Side-chain changes in a minibinder for a DjlA N-terminal domain protein

Target, a co-chaperone DjlA N-terminal domain-containing protein from Pseudomonadota: MIKKIKSFFESHLAVEKSSPEDKQTRLQLATAALLFEISKADFDISEQEQAQIKTLLADQFSLSGSQLDELVALAQSEVRQSTSLYDFTTLINDEYSLDDKKQIIYLLWRVAYADNVLDKYEEAMIRKVAELIYVPHPDFIQMKLSAKEESA

Starting binder: SSIPPSTFEASVRIAVRAARAPSLADARAVILRGLQEEAPRLSPRERRDMRPLLSLAFEEIVRKRRRRQ

Predicted starting complex, target first:
């Protein structure tokens, strides 16, 4: 999923060790790729939202009509092929320490408390993430309490 | 190997603002603006680390809104 989008940027945009200009271009393209990944999580992307993303990408990255259409088609294909919580937890387990994983759980709790409405499904989902990335239950609770206090 | 504190703090700040947005479209816009504001200060590695954090946060936001409907 993300690998195909990365490959597109690398093969079409010469993303290697490069000048500061190339580094800024890579950042802009990585930002666009994140927008498509976030949109995949929504599943109910309207035609208006897709058009807004397409316009943003064209403006931000100076992509031509055919390059833009190819990027959009690739991103939509990745969404249909399914990306799941499992892909993110695998990345987290491969790349991050326990301390990083505890901070990820804290992030999810901060999101859950952001509107002051916590439901049982949110707690269950965050617990499932903690299990998949091997955060011990005491740390899961500690991060919950820390996030709740910060939100108060 | 570890996420820098500044990357993590930025991710939390952006995610919390997105969670408070009045719609999913607004939440998405908050994330984009936040990334654009932070990106000049972050290394390429830090920007790559921020993506999965914000993606996880947004999935939680989407799931919560779907349960309320």
């Amino acid at each position: 999923m993300i690998k195909k989008i990365k490959s597109f940027f690398e093969s079409h945009l010469a993303v290697e060790k490069s000048s500061p200009e190339d580094k800024q271009t890579r950042l802009q393209l990585a930002t666009a790729a994140l927008l498509f990944e976030i949109s995949k999580a929504d599943f109910d992307i309207s035609e208006q939202e897709q058009a807004q993303i397409k316009t943003l990408l064209a403006d931000q990255f100076s992509l031509s009509g055919s390059q833009l259409d190819e990027l959009v088609a690739l991103a939509q294909s990745e969404v249909r092929q399914s990306t799941s919580l499992y892909d993110f937890t695998t990345l987290i387990n491969d790349e991050y320490s326990l301390d990083d994983k505890k901070q990820i759980i804290y992030l999810l709790w901060r999101v859950a408390y952001a509107d002051n409405v916590l439901d049982k499904y949110e707690e269950a989902m965050i617990r499932k993430v903690a299990e998949l990335i091997y955060v011990p239950h005491p740390d899961f609770i500690q991060m919950k309490l820390s996030a709740k206090e910060e939100s108060a | 190997s570890s996420i820098p504190p500044s990357t993590f703090e930025a991710s939390v700040r952006i995610a919390v603002r997105a969670a408070r947005a009045p719609s999913l479209a607004d939440a998405r816009a908050v994330i984009l603006r936040g990334l654009q504001e932070e990106a000049p200060r972050l290394s390429p590695r830090e920007r790559r680390d921020m993506r999965p954090l914000l993606s996880l946060a947004f999935e939680e936001i989407v799931r919560k809104r779907r349960r309320r409907q």

The target's site was mostly helical, mixing nonpolar residues such as Leu34, Ile38, Leu107 and Val111 with acidic ones such as Asp42, Asp115 and Glu122. The binder met it with an N-terminal loop and three helices. All structures and binding effects here were computed, and however reasonable they seem, they remain predictions. Each candidate was built from, and compared with, the best design so far.

1. Binder proline 44, without steady contacts, was changed to glutamate, and arginine 51, against target Leu34, to isoleucine. The calculation strongly favored the pair, and both were kept. Glu44 only grazed the target, while Ile51 settled against target Thr31 and Leu35. That largely nonpolar patch probably suited isoleucine better than a charge, though neither change was tested alone.

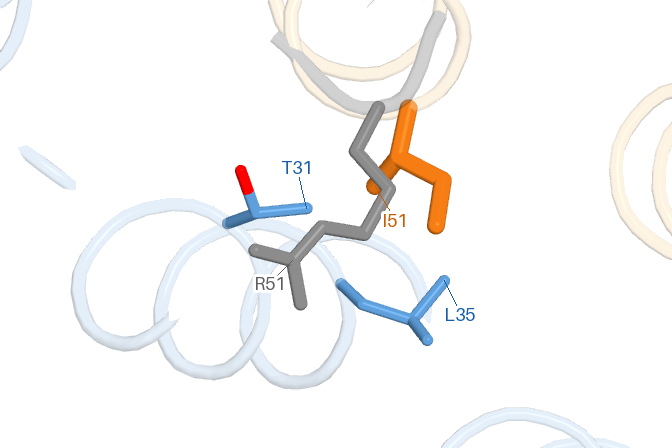
Arginine 51 to isoleucine near Thr31 and Leu35, with the old side chain gray, the new one orange and target residues blue. Only one of the repeated predictions is pictured each time, with dashes for its possible hydrogen bonds; the discussion ignores those that don't recur across predictions.

2. Valine 16, resting on target Arg110, became isoleucine. Lysine 64, salt-bridged to target Asp115 and Glu122 and hydrogen-bonded to nearby backbone, became glutamate. This candidate underperformed badly in silico, with no reliable pose. Putting a negative charge among acidic residues was the likelier cause.

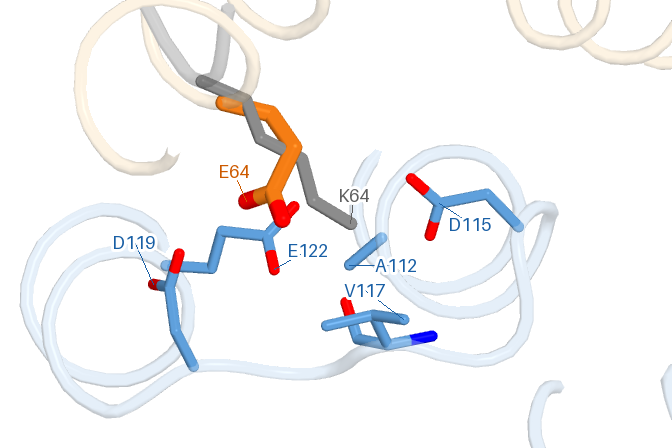
Lysine 64 to glutamate, overlaid near target Asp115, Asp119 and Glu122.

3. Phenylalanine 8, against target Gln103, Tyr106 and Leu107, became glutamine, and leucine 53, against target Ile104 and Leu107, became valine. The calculation disfavored the result. Val53 kept both partners but Gln8 retained only Gln103, suggesting that the ring's nonpolar coverage was missed.

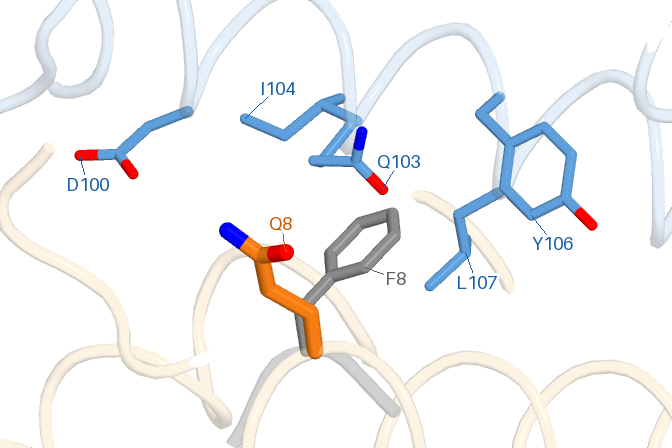
Phenylalanine 8 to glutamine beside target Gln103, Tyr106 and Leu107.

4. Glutamate 60, close to the like charge of target Glu122, was changed to phenylalanine. The candidate outperformed in silico and became the best design so far. The ring nestled among target Leu108, Val111, Ala112, Met125 and Ile126, apparently filling a hydrophobic pocket while removing a repulsion.

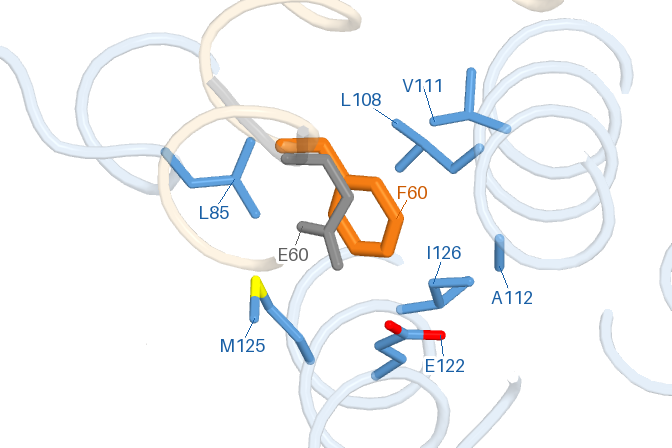
Glutamate 60 to phenylalanine among target Leu108, Val111, Glu122 and Met125.

5. Leucine 32, against target Ile38, Glu49 and Ile53, became serine, and aspartate 49, grazing target Arg26 and Tyr96, became glutamate. Proline 52, on target Ala30, became asparagine, and leucine 53, on target Ile104 and Leu107, became phenylalanine. The set was strongly disfavored, and the binder adopted a different pose. Ser32 had no steady partner, Glu49 approached acidic target Asp22, Asn52 hydrogen-bonded to target Asp59, and Phe53 reached target Gln28, Thr31 and Ala32. No single cause could be separated.

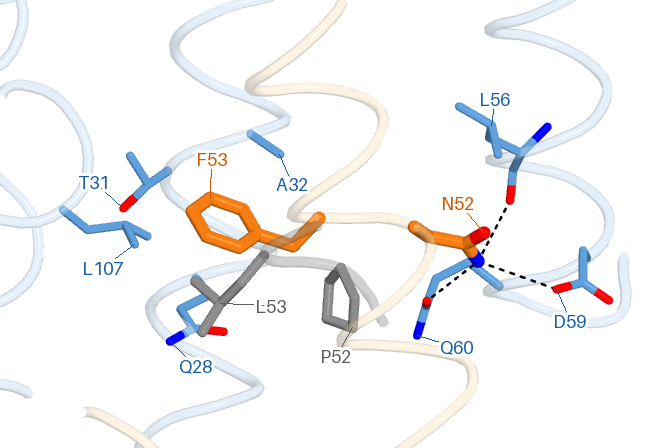
Leucine 53 to phenylalanine and proline 52 to asparagine, with target Thr31, Asp59, Gln60 and Leu107.

6. Arginine 20, hydrogen-bonded to the backbone of target Ala114, became glutamate, and phenylalanine 60, in its pocket, became tyrosine. Leucines 32 and 53, with the partners just described, became alanine and valine respectively. In silico, the candidate underperformed by a wide margin, and its pose shifted. Tyr60 kept the pocket contacts, but Glu20 lost the hydrogen bond, Ala32 moved to target Leu35, and Val53 only brushed target Leu107. Reduced packing or a buried hydroxyl may have contributed.

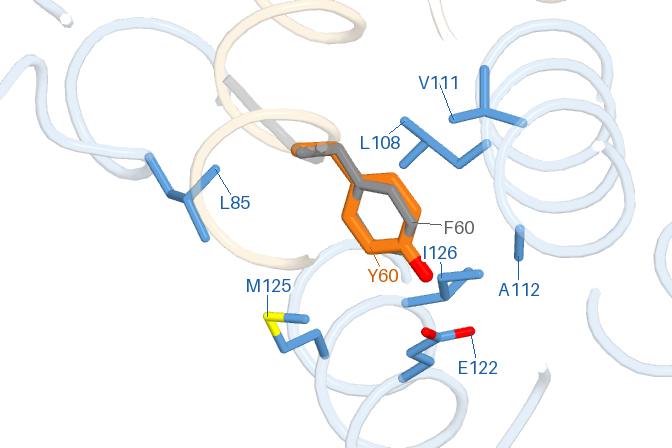
Phenylalanine 60 to tyrosine among target Leu108, Val111 and Met125.

7. Isoleucine 3, against target Tyr96 and Asp100, became valine, and arginine 20, bonded to target Ala114, became isoleucine. The calculation was indifferent, and neither was kept. Val3 preserved the packing and a backbone hydrogen bond to Asp100. Ile20 lay against target Ala114 and Asp115 without arginine's hydrogen bond, which therefore seemed dispensable.

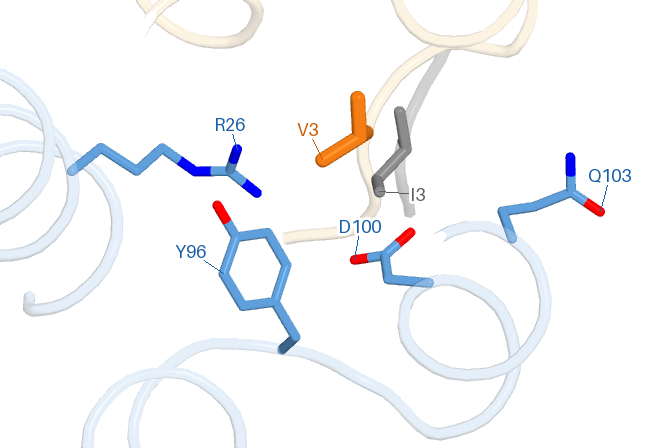
Isoleucine 3 to valine beside target Tyr96 and Asp100.

8. Phenylalanine 60, enclosed by target Leu108, Val111 and their neighbors, was changed to aspartate. This was heavily disfavored by the calculation. The pose shifted, the pocket contacts vanished, and Asp60 sat near target Glu122. Lost hydrophobic burial and charge repulsion probably acted together.

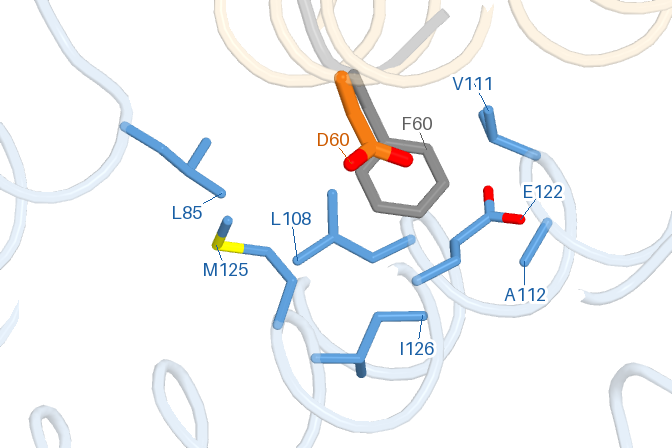
Phenylalanine 60 to aspartate near target Val111, Glu122 and Met125.

9. Glutamine 36, hydrogen-bonded to target Gln52, became arginine. Performance in silico was essentially unchanged, and the change was not retained. Arg36 made only glancing contact with Gln52, so the bond appeared to matter little.

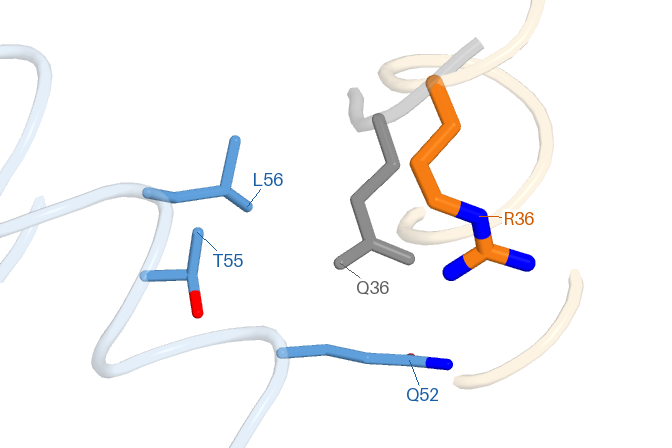
Glutamine 36 to arginine beside target Gln52 and Leu56.

10. Leucine 32, on target Ile38, Glu49 and Ile53, and arginine 47, on target Gln60, both became asparagine. The calculation neither favored nor disfavored the pair, which was set aside. Asn32 skimmed target Phe36 and Leu56, and Asn47 skimmed target Leu29. Losing Leu32 alone therefore seemed unlikely to explain candidates 5 and 6.

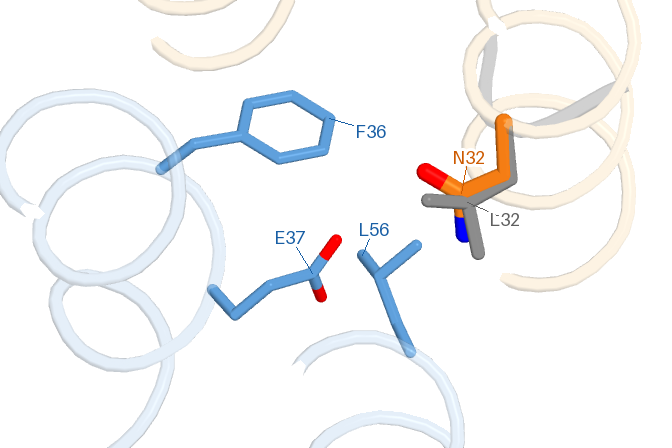
Leucine 32 to asparagine with target Phe36, Glu37 and Leu56.

11. Alanine 57, in light contact with target Val111, became tyrosine. The candidate underperformed severely in silico and gave no dependable pose. There was probably too little room for a ring where the binder's third helix faced the target.

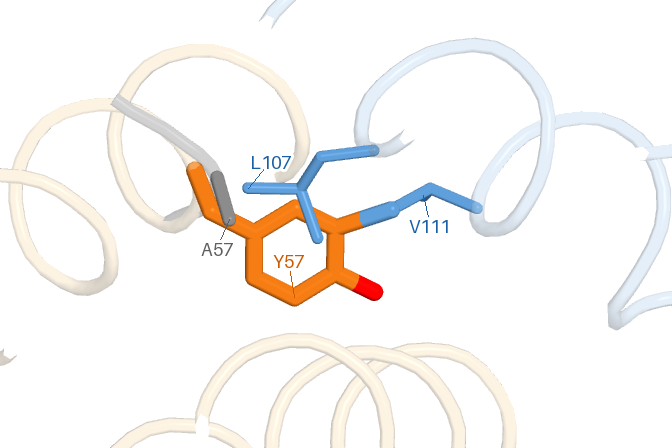
Alanine 57 to tyrosine near target Leu107 and Val111.

12. Valine 12, against target Tyr106, Leu107 and Arg110, became alanine, and arginine 63, against target Ser84, Leu85 and Met125, became lysine. The candidate came out about level in silico and was not adopted. Ala12 just reached Leu107 and Arg110, and Lys63 kept only Met125, suggesting some slack at both positions.

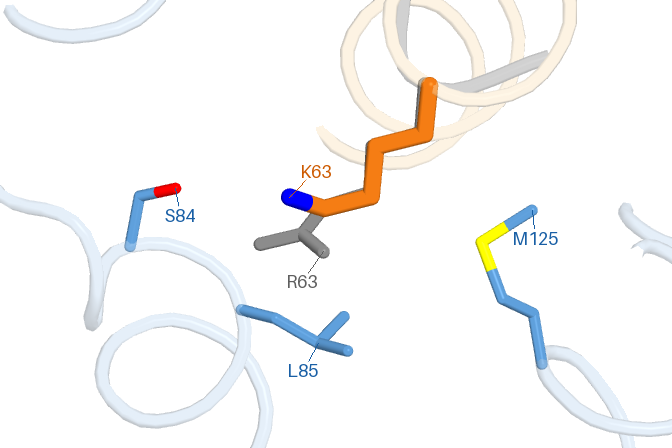
Arginine 63 to lysine beside target Ser84, Leu85 and Met125.

13. Glutamine 36, bonded to target Gln52, became arginine, and proline 52, on target Ala30, became leucine. Valine 62, grazing target Lys40 and Phe43, became isoleucine, and lysine 64, salt-bridged to target Asp115 and Glu122, became glutamine. The calculation favored the combination, and all four were carried forward. Leu52 lay against target Leu34 and Tyr96, Ile62 met target Ala41, and Gln64 hydrogen-bonded to Glu122. Arg36, neutral alone earlier, again made little contact. Added nonpolar packing may explain the gain, and a positive charge at 64 appeared unnecessary.

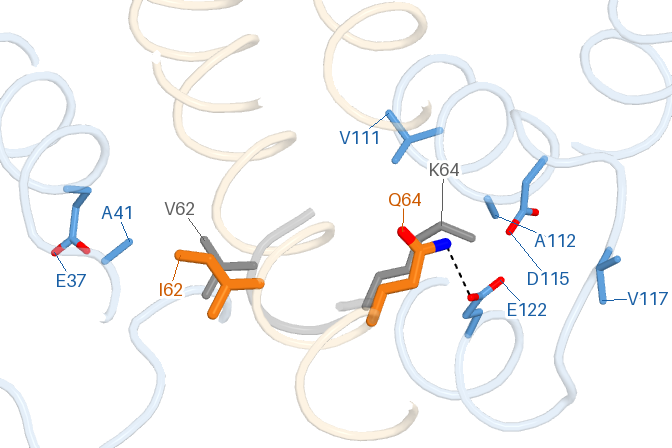
Lysine 64 to glutamine and valine 62 to isoleucine, with target Ala41, Asp115 and Glu122.

14. Leucine 52, against target Leu34 and Tyr96, became isoleucine, and phenylalanine 60, in the pocket beside target Glu122, returned to glutamate. The pair was sharply disfavored, and no trustworthy pose emerged. The acid was the likelier cause, given candidates 4 and 8, but earlier designs had docked with Glu60, so Ile52 may have contributed.

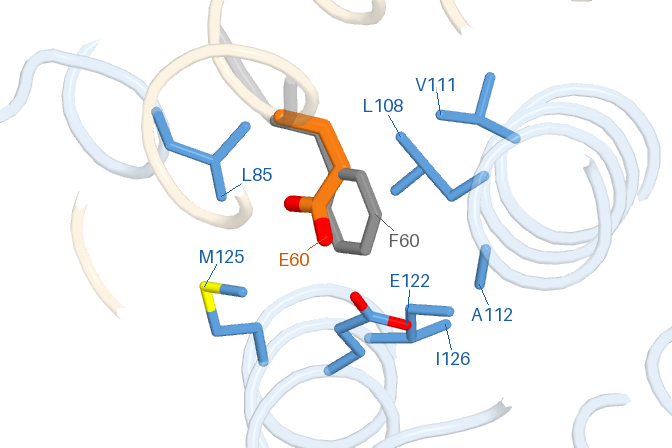
Phenylalanine 60 to glutamate, overlaid near target Val111, Glu122 and Met125.

15. Leucine 56, on target Phe88, became valine, and alanine 57, brushing target Leu107 and Val111, became methionine. This candidate underperformed in silico. Val56 still met Phe88, and Met57 touched target Leu107, Leu108 and Val111. Contacts alone did not explain the decline, though crowding at 57 would fit the tyrosine result.

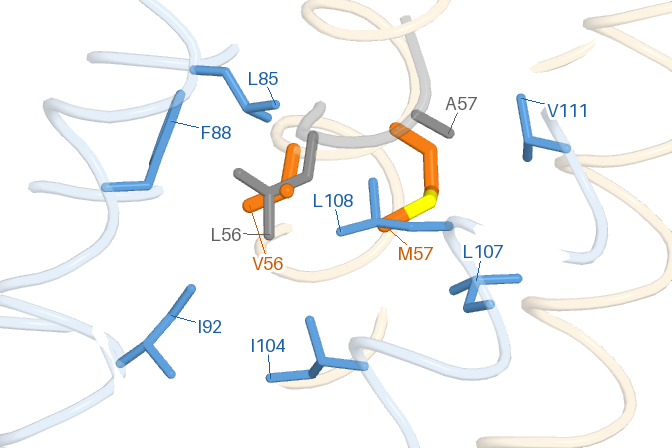
Leucine 56 to valine and alanine 57 to methionine, with target Phe88, Leu107 and Val111.

16. Valine 16, on target Arg110, became proline, and arginine 28, salt-bridged to target Glu49 and touching Ile38, Phe43 and Asp44, became glutamine. Arginine 63, on target Leu85 and Met125, became leucine, and arginine 68, paired with target Asp115 and Glu122, became lysine. The calculation disfavored the set, and the pose shifted. Pro16 and Leu63 kept their partners, Lys68 held only Asp115, and Gln28 lost arginine's contacts. Lost salt bridges or a proline-strained helix could have been responsible.

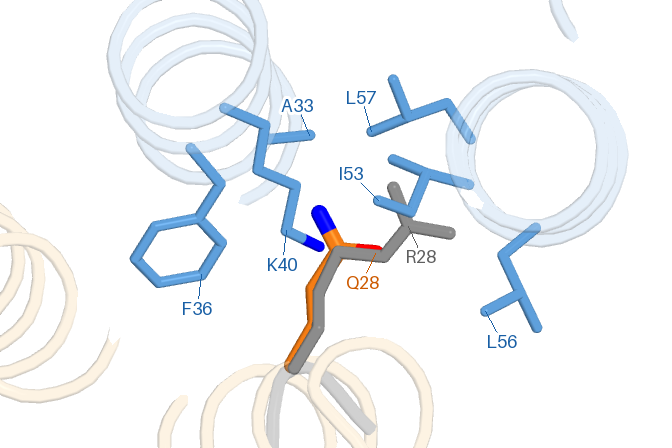
Arginine 28 to glutamine with target Lys40, Ile53 and Leu56.

Candidate 13 was the best overall, strongly favored over the start and with a confidently predicted interface: SSIPPSTFEASVRIAVRAARAPSLADARAVILRGLREEAPRLSERERRDMILLLSLAFEFIIRQRRRRQ

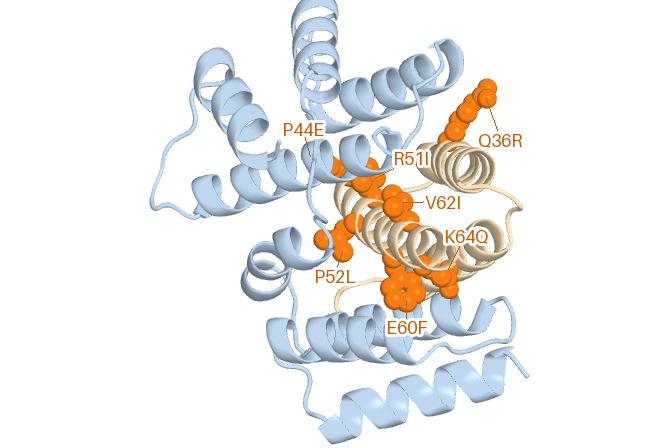
The final complex, with the target pale blue, the binder pale orange and side chains differing from the start as orange spheres.

The predictions most clearly favored phenylalanine at binder position 60, in the pocket formed by target Leu108, Val111, Ala112, Met125 and Ile126, and a small residue at binder position 57. Less directly, they favored aliphatic side chains at 51, 52 and 62, facing target Thr31, Leu34, Leu35, Ala41 and Tyr96. They also leaned toward keeping binder Phe8 and Leu53 against target Leu107, Leu56 against target Phe88, and Arg28 and Arg68 beside acidic partners. At binder position 64, lysine or glutamine could engage target Glu122, while positions 3, 12, 20, 32, 36, 47 and 63 each tolerated a substitution. The calculations argued against bulk at 57, acid at 60 and, probably, acid at 64.